Scientist: How does a binder grip a surface where lysines and glutamates crowd around a few nonpolar side chains? Burying those charges costs them their water, so they need partners in return.

Colleague: That is the problem at this mostly helical site on N-acetylglucosaminyldiphosphoundecaprenol N-acetyl-beta-D-mannosaminyltransferase from Bacillota. All the structures and binding outcomes we discuss are computed, and none is measured.

Scientist: The target sequence is: MKSKVRTEYIGGLPVDVLTHQEIMDDLESYLKAKEKMIVTSVNPQISLLAFEHPEVKLYLKRATHRIADGIGVVKASKLMGGSIRERVTGIDVMDNFLEYANQHKERIFLYGAKQEVVEAAAKNIQRQYPGIVISGILHGYTKKKQQEIVEQINKAEPRFVFVALGSPKQEIFLEQTIDHLTANVFLDVGGTFDVLAGSVKRAPEFYINHNLEWLYRCLTMKRYDRLMQIPKYIYLTIKYRNNKSRGQ

The starting minibinder, 66 residues long, is: DEAELFEKNKDGVAPIVLSGDRSPEALARLRSEMPKMKEFVIRYQGPLSDEMARIYSAVKYRFFNN

Each mutant is made from the best design so far, the parent. What does p.Arg54Lys do in the binder's third helix?

Colleague: It is predicted to be harmful. Lysine keeps the positive charge but trades a guanidinium for an amine. Neither parent nor mutant is placed reliably on the target, so contacts cannot explain the loss.

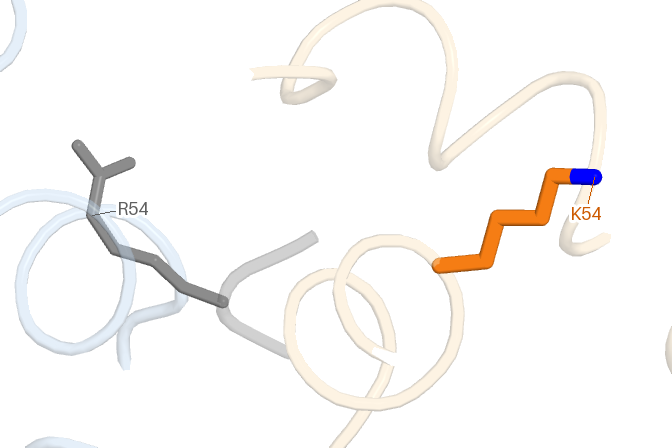
The p.Arg54Lys site, with the old side chain gray and the new one orange; target residues, blue in these close-ups, are too distant to appear here. In every panel, a dashed line is a polar contact in that particular model; only those that persist from model to model count as bonds in the text.

Scientist: What about p.Glu2Lys + p.Gln45Met, in the first helix and the loop after the second?

Colleague: The pair is expected to reduce affinity. One reverses a charge and the other removes a polar amide, and their effects cannot be separated.

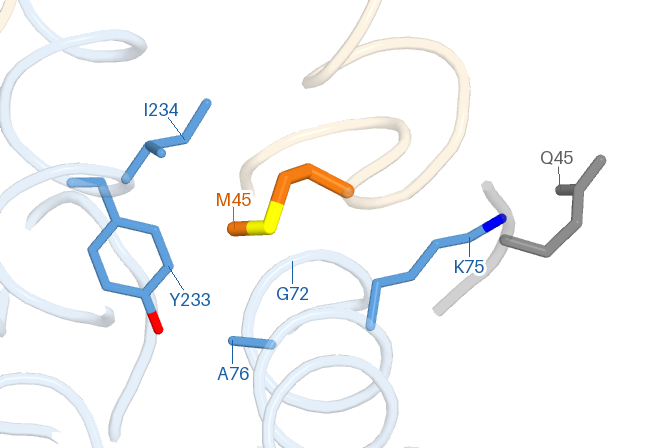
Overlay of p.Gln45Met near target Gly72, Lys75, Ala76, Tyr233 and Ile234.

Scientist: And a nonpolar residue at binder position 54, p.Arg54Ile?

Colleague: This is predicted to be harmful too. Branched isoleucine removes the charge and suits helices less well, though that cannot account for the lysine result.

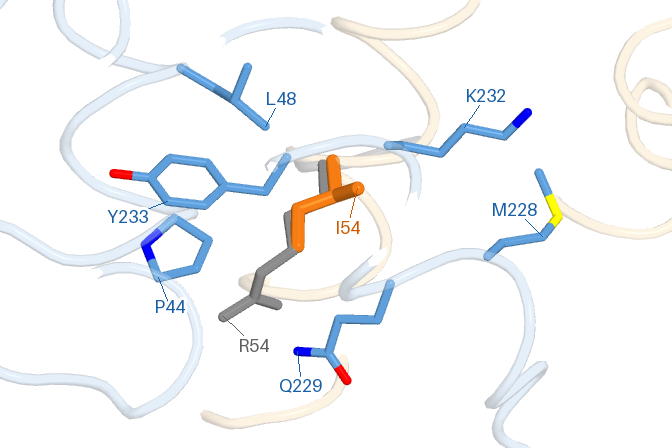
Overlay of p.Arg54Ile with target residues including Pro44, Leu48, Met228 and Tyr233.

Scientist: How does p.Gln45Phe + p.Ile55Phe fare?

Colleague: Reduced affinity is expected. The loop and third helix each gain an aromatic ring, but the added nonpolar bulk yields no dependable binding arrangement.

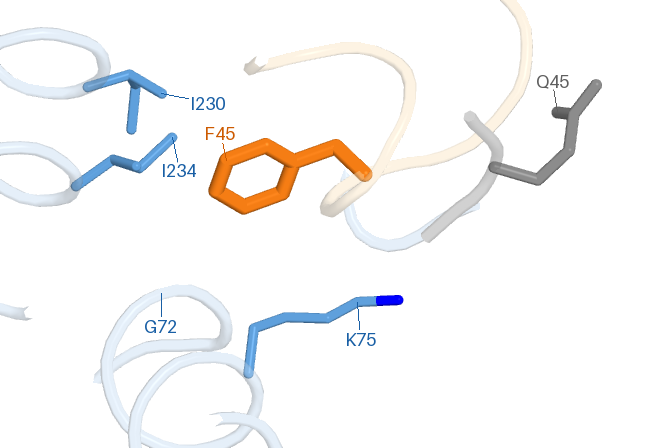
Overlay of p.Gln45Phe beside target Gly72, Lys75, Ile230 and Ile234.

Scientist: What happens with p.Arg54Met + p.Tyr56His, both in the third helix?

Colleague: Together they are predicted to be harmful. The helix loses a positive charge and exchanges a phenol for a smaller imidazole, and either could matter.

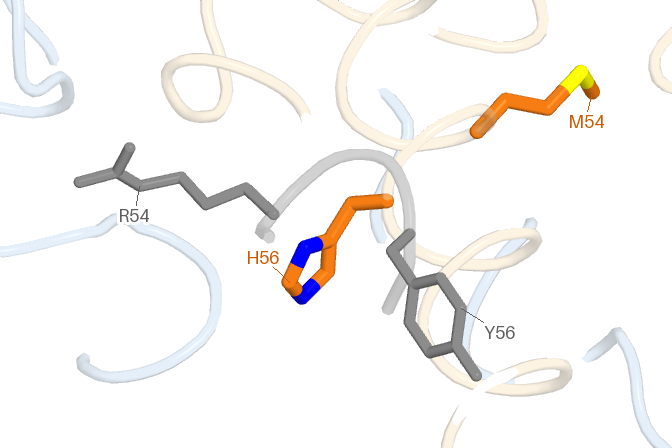
Overlay of p.Arg54Met + p.Tyr56His, with no target residue near enough to draw.

Scientist: And p.Val41Lys + p.Gln45Ser?

Colleague: That mutant is expected to reduce affinity. It adds a charge to the second helix and shortens a loop side chain, while its position on the target stays uncertain.

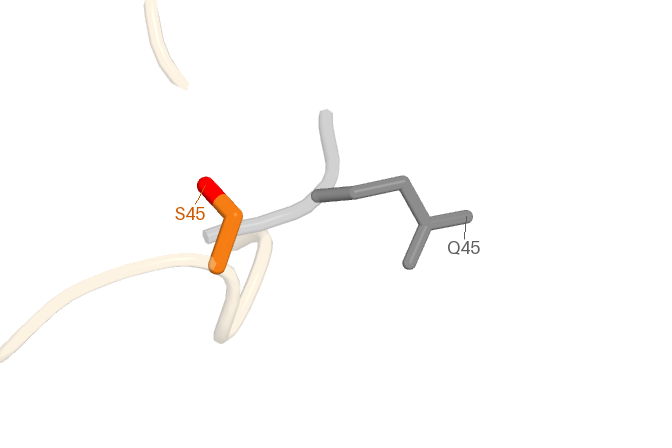
Overlay of p.Gln45Ser, with no target residue in range.

Scientist: Suppose two lysines come in, as p.Gln45Lys + p.Arg54Lys?

Colleague: The predicted effect is harmful. Lys54 already fares worse alone, so this says little about a positive charge in the binder's loop.

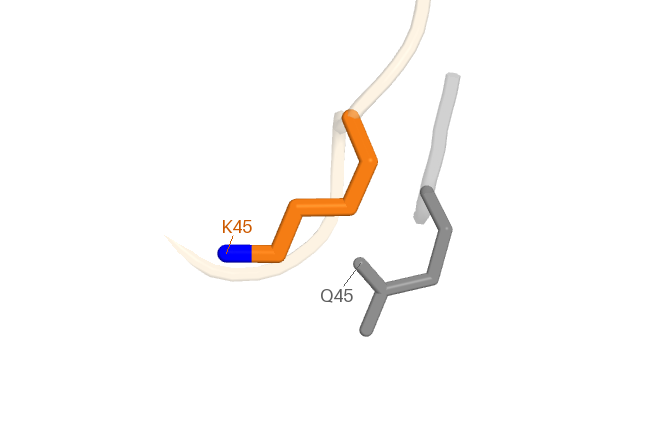
Overlay of p.Gln45Lys, without any nearby target residue.

Scientist: What does p.Asp50His do, early in the third helix?

Colleague: It is expected to reduce affinity. A small carboxylate becomes a larger, mostly neutral ring, but the placement is too doubtful to identify a lost contact.

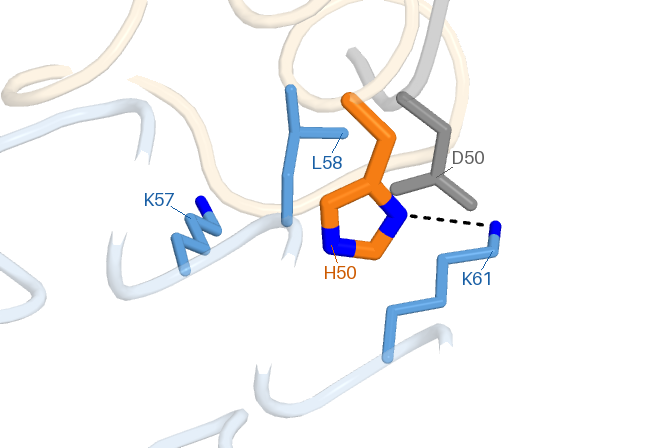
The p.Asp50His site with target Lys57, Leu58 and Lys61.

Scientist: And the smaller p.Asp50Ser?

Colleague: Serine is also predicted to be harmful. Both replacements remove a negative charge, so I infer that the charge may matter, either to the binder's helix or to the target.

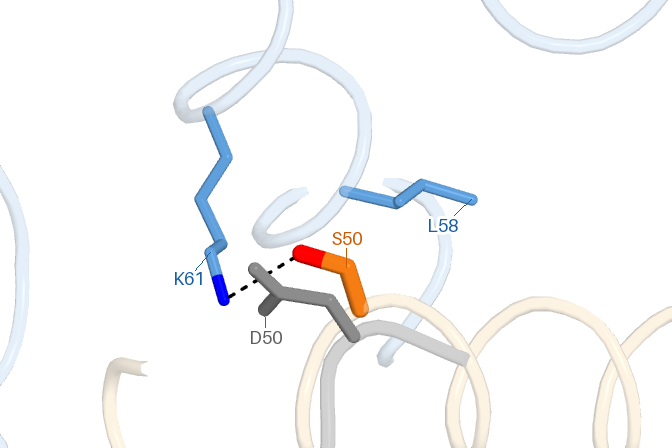
The p.Asp50Ser site with target Leu58 and Lys61.

Scientist: How about p.Pro35Ala + p.Arg54Lys?

Colleague: The combination is expected to reduce affinity. Alanine generally suits a helix better than proline, but any benefit to the second helix fails to rescue a binder carrying Lys54.

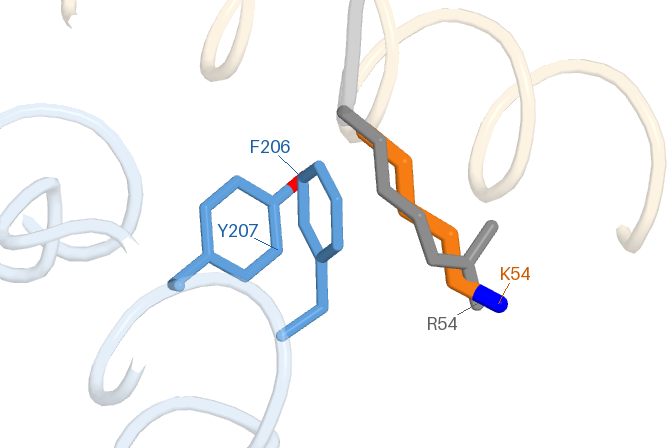
Overlay of p.Arg54Lys near target Phe206 and Tyr207.

Scientist: What comes of p.Val41Glu?

Colleague: It is predicted to be harmful. A compact nonpolar group in the second helix becomes an acid, with no trustworthy contacts to show why that hurts.

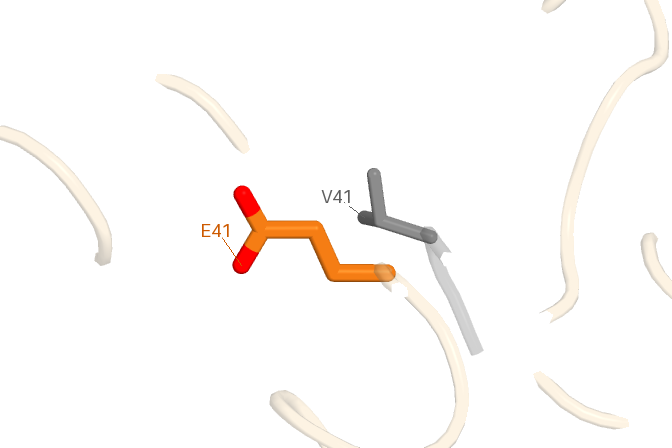
Overlay of p.Val41Glu, with the target too distant to draw.

Scientist: And p.Arg22Lys, in a binder loop?

Colleague: That is predicted to be harmless, leaving things about level. The charge is conserved and the binding geometry remains unresolved. The replacement is not kept.

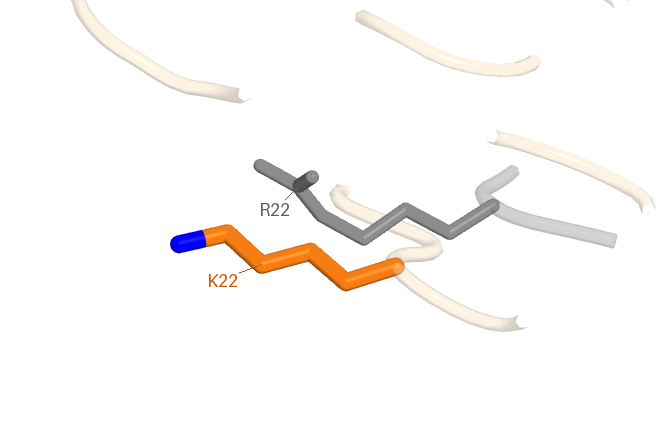
The p.Arg22Lys site, with no target residue close by.

Scientist: What about p.Asn9Leu + p.Val41Ile, in the first and second helices?

Colleague: They are expected to reduce affinity. Both positions become more hydrophobic without settling the binder onto a site. The starting design is still the parent.

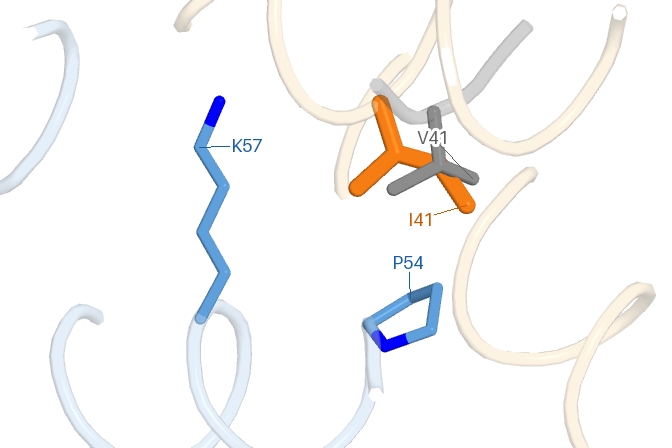
The p.Val41Ile site with target Pro54 and Lys57.

Scientist: And p.Asn9Leu + p.Ile42Asn, in the same two helices?

Colleague: This pair is expected to enhance affinity greatly, and the mutant becomes the parent. Where there was no reliable placement, there is now a defined interface. Binder Asn42 donates a hydrogen bond to the backbone of target Phe51 and rests against target Phe51 and Tyr240, while its own backbone bonds to target Asn243. An amide can satisfy a backbone polar group as isoleucine cannot, which plausibly helps fix the orientation. Binder Leu9 makes no consistent target contact, but it could act through the fold, so the gain belongs to the pair.

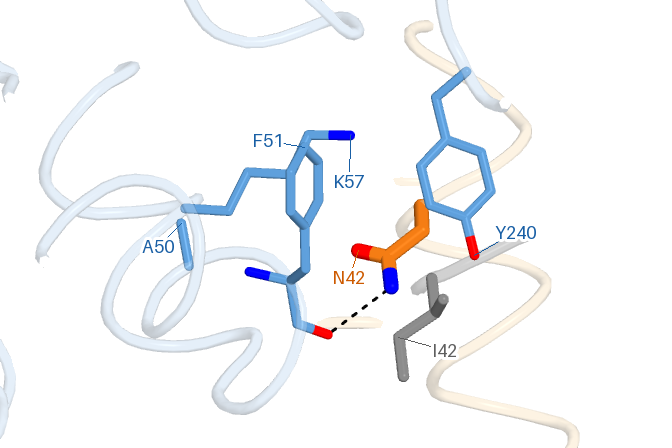
The p.Ile42Asn site with target Ala50, Phe51, Lys57 and Tyr240.

Scientist: What does p.Asn42Arg do to this parent?

Colleague: It is predicted to be very harmful. Arg42 still touches target Phe51, but both hydrogen bonds and the Tyr240 contact disappear, and the binder shifts. Salt bridges from binder Lys38 to target Glu52 and from binder Glu39 to target Lys239 break. Binder Asp50, Arg54 and Tyr61 gain contacts with target Lys61, Leu58 and Gln176, respectively, without making up the loss. Arginine is probably too long to reproduce the fit of the short amide.

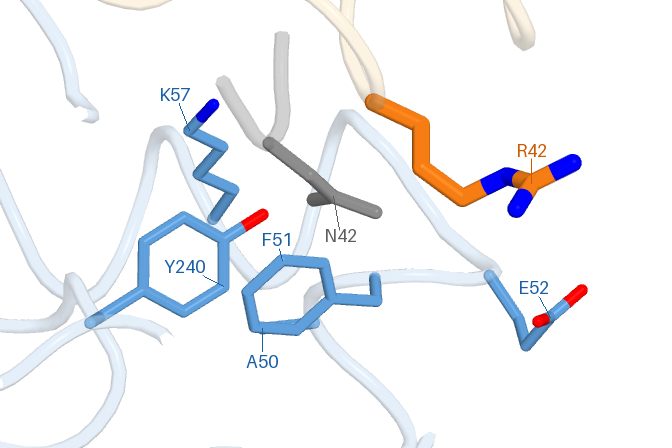
The p.Asn42Arg site with target Ala50, Phe51, Glu52, Lys57 and Tyr240.

Scientist: How does p.Gln45Ser fare on its own?

Colleague: It is predicted to be harmless, with little change, and the parent stays. Binder Gln45 lies against target Gly12 and Asn243 through Ser245, and hydrogen-bonds to target Lys57; its backbone bonds to target Lys61 and the Lys244 backbone. Serine keeps only the Lys61 bond and adds one to target Asn243. Binder Lys60 also loses its bond to target His53. Apparently those lost contacts contribute little, or the new bond offsets them.

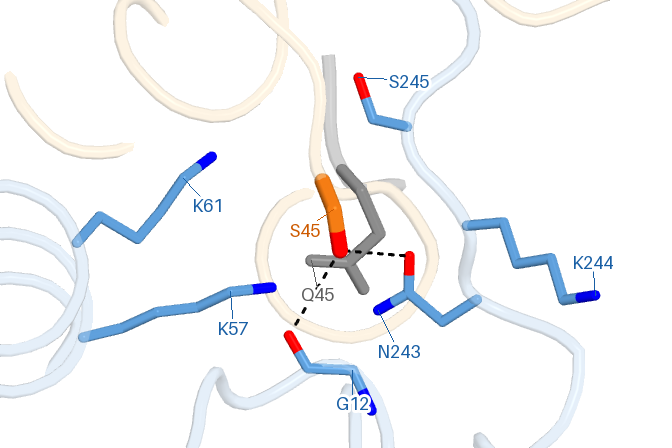
The p.Gln45Ser site with target Gly12, Lys57, Lys61 and Asn243 through Ser245.

Scientist: What about p.Asn42Ile + p.Gln45Phe?

Colleague: A large reduction in affinity is expected. Neither new side chain can make the parent's hydrogen bonds to the target's Phe51 backbone and Lys57, and the binder no longer has a dependable position, even with Leu9 present. Losing those polar anchors is a likely cause, though the blame cannot be divided between the replacements.

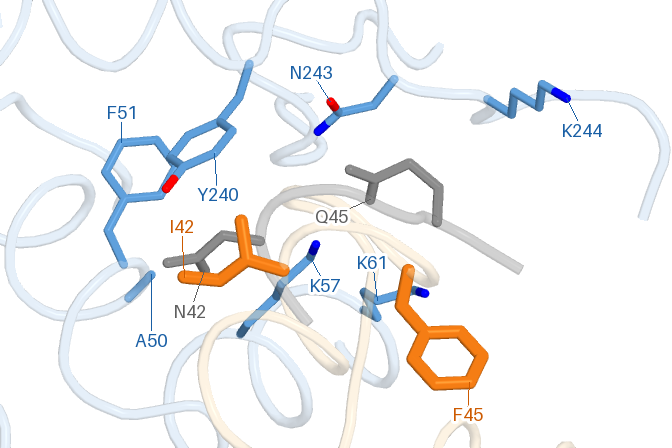
Overlay of p.Asn42Ile + p.Gln45Phe with target residues including Phe51, Lys57, Lys61 and Tyr240.

Scientist: And p.Gln45His?

Colleague: Histidine is predicted to be helpful, and it is carried forward. Like glutamine, it touches target Gly12, hydrogen-bonds to target Lys57 and bonds through its backbone to target Lys61. It exchanges the contacts with target Asn243 through Ser245 for packing against Asn242 and a hydrogen bond to the Tyr240 backbone. Binder Asn42 loses its backbone bond to target Asn243. Imidazole can both donate and accept, and its rigid ring may bridge target Lys57 and Tyr240 better than flexible glutamine or short serine, a job phenylalanine cannot do.

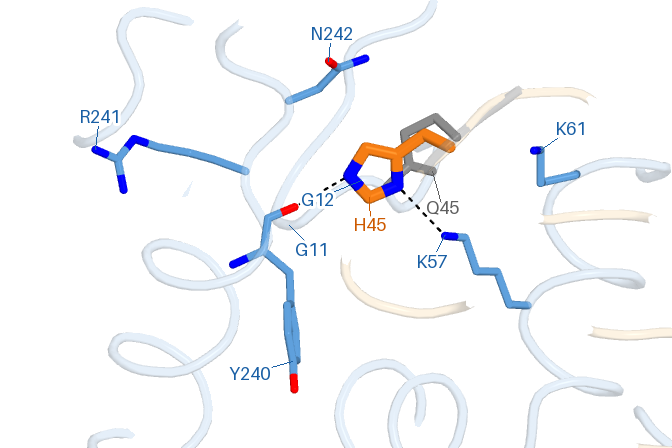
The p.Gln45His site with target residues including Gly12, Lys57, Lys61, Tyr240 and Asn242.

Scientist: Which design comes out best overall?

Colleague: The one carrying p.Asn9Leu + p.Ile42Asn + p.Gln45His, which has a confidently modelled interface and is predicted to bind far better than the start. Its sequence is: DEAELFEKLKDGVAPIVLSGDRSPEALARLRSEMPKMKEFVNRYHGPLSDEMARIYSAVKYRFFNN

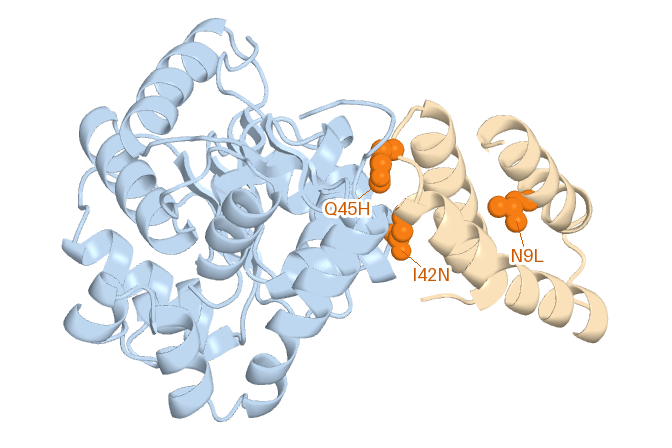
The whole final complex, with the target pale blue, the binder pale orange and the side chains that differ from the start as orange spheres.

Scientist: So what does this target want from a binder?

Colleague: The predictions favor compact polar side chains that reach the target's backbone: asparagine at binder position 42 for Phe51, and histidine at 45 for Tyr240. Target Lys57 gets hydrogen bonds from His45 and from the backbones of binder Val41 and Tyr44.

Around these sit complementary charges, with binder Lys38 and Lys60 pairing with target Glu52 and Glu55, and binder Glu39 and Asp50 with target Lys239 and Lys61. Binder Val41 and Tyr56 cover target Pro54, while binder Ala53 meets target Leu58 and binder Ser57 meets target Glu55. These surrounding roles rest mainly on the modelled structure.

The predictions argue against arginine at 42, and against making 42 and 45 hydrophobic together. More tentatively, because those mutants lack a reliable placement, they discourage replacing binder Asp50 or Arg54, or putting an acid at 41. They favor well-fitted hydrogen bonds at the center, with nonpolar cover and matched charges around them.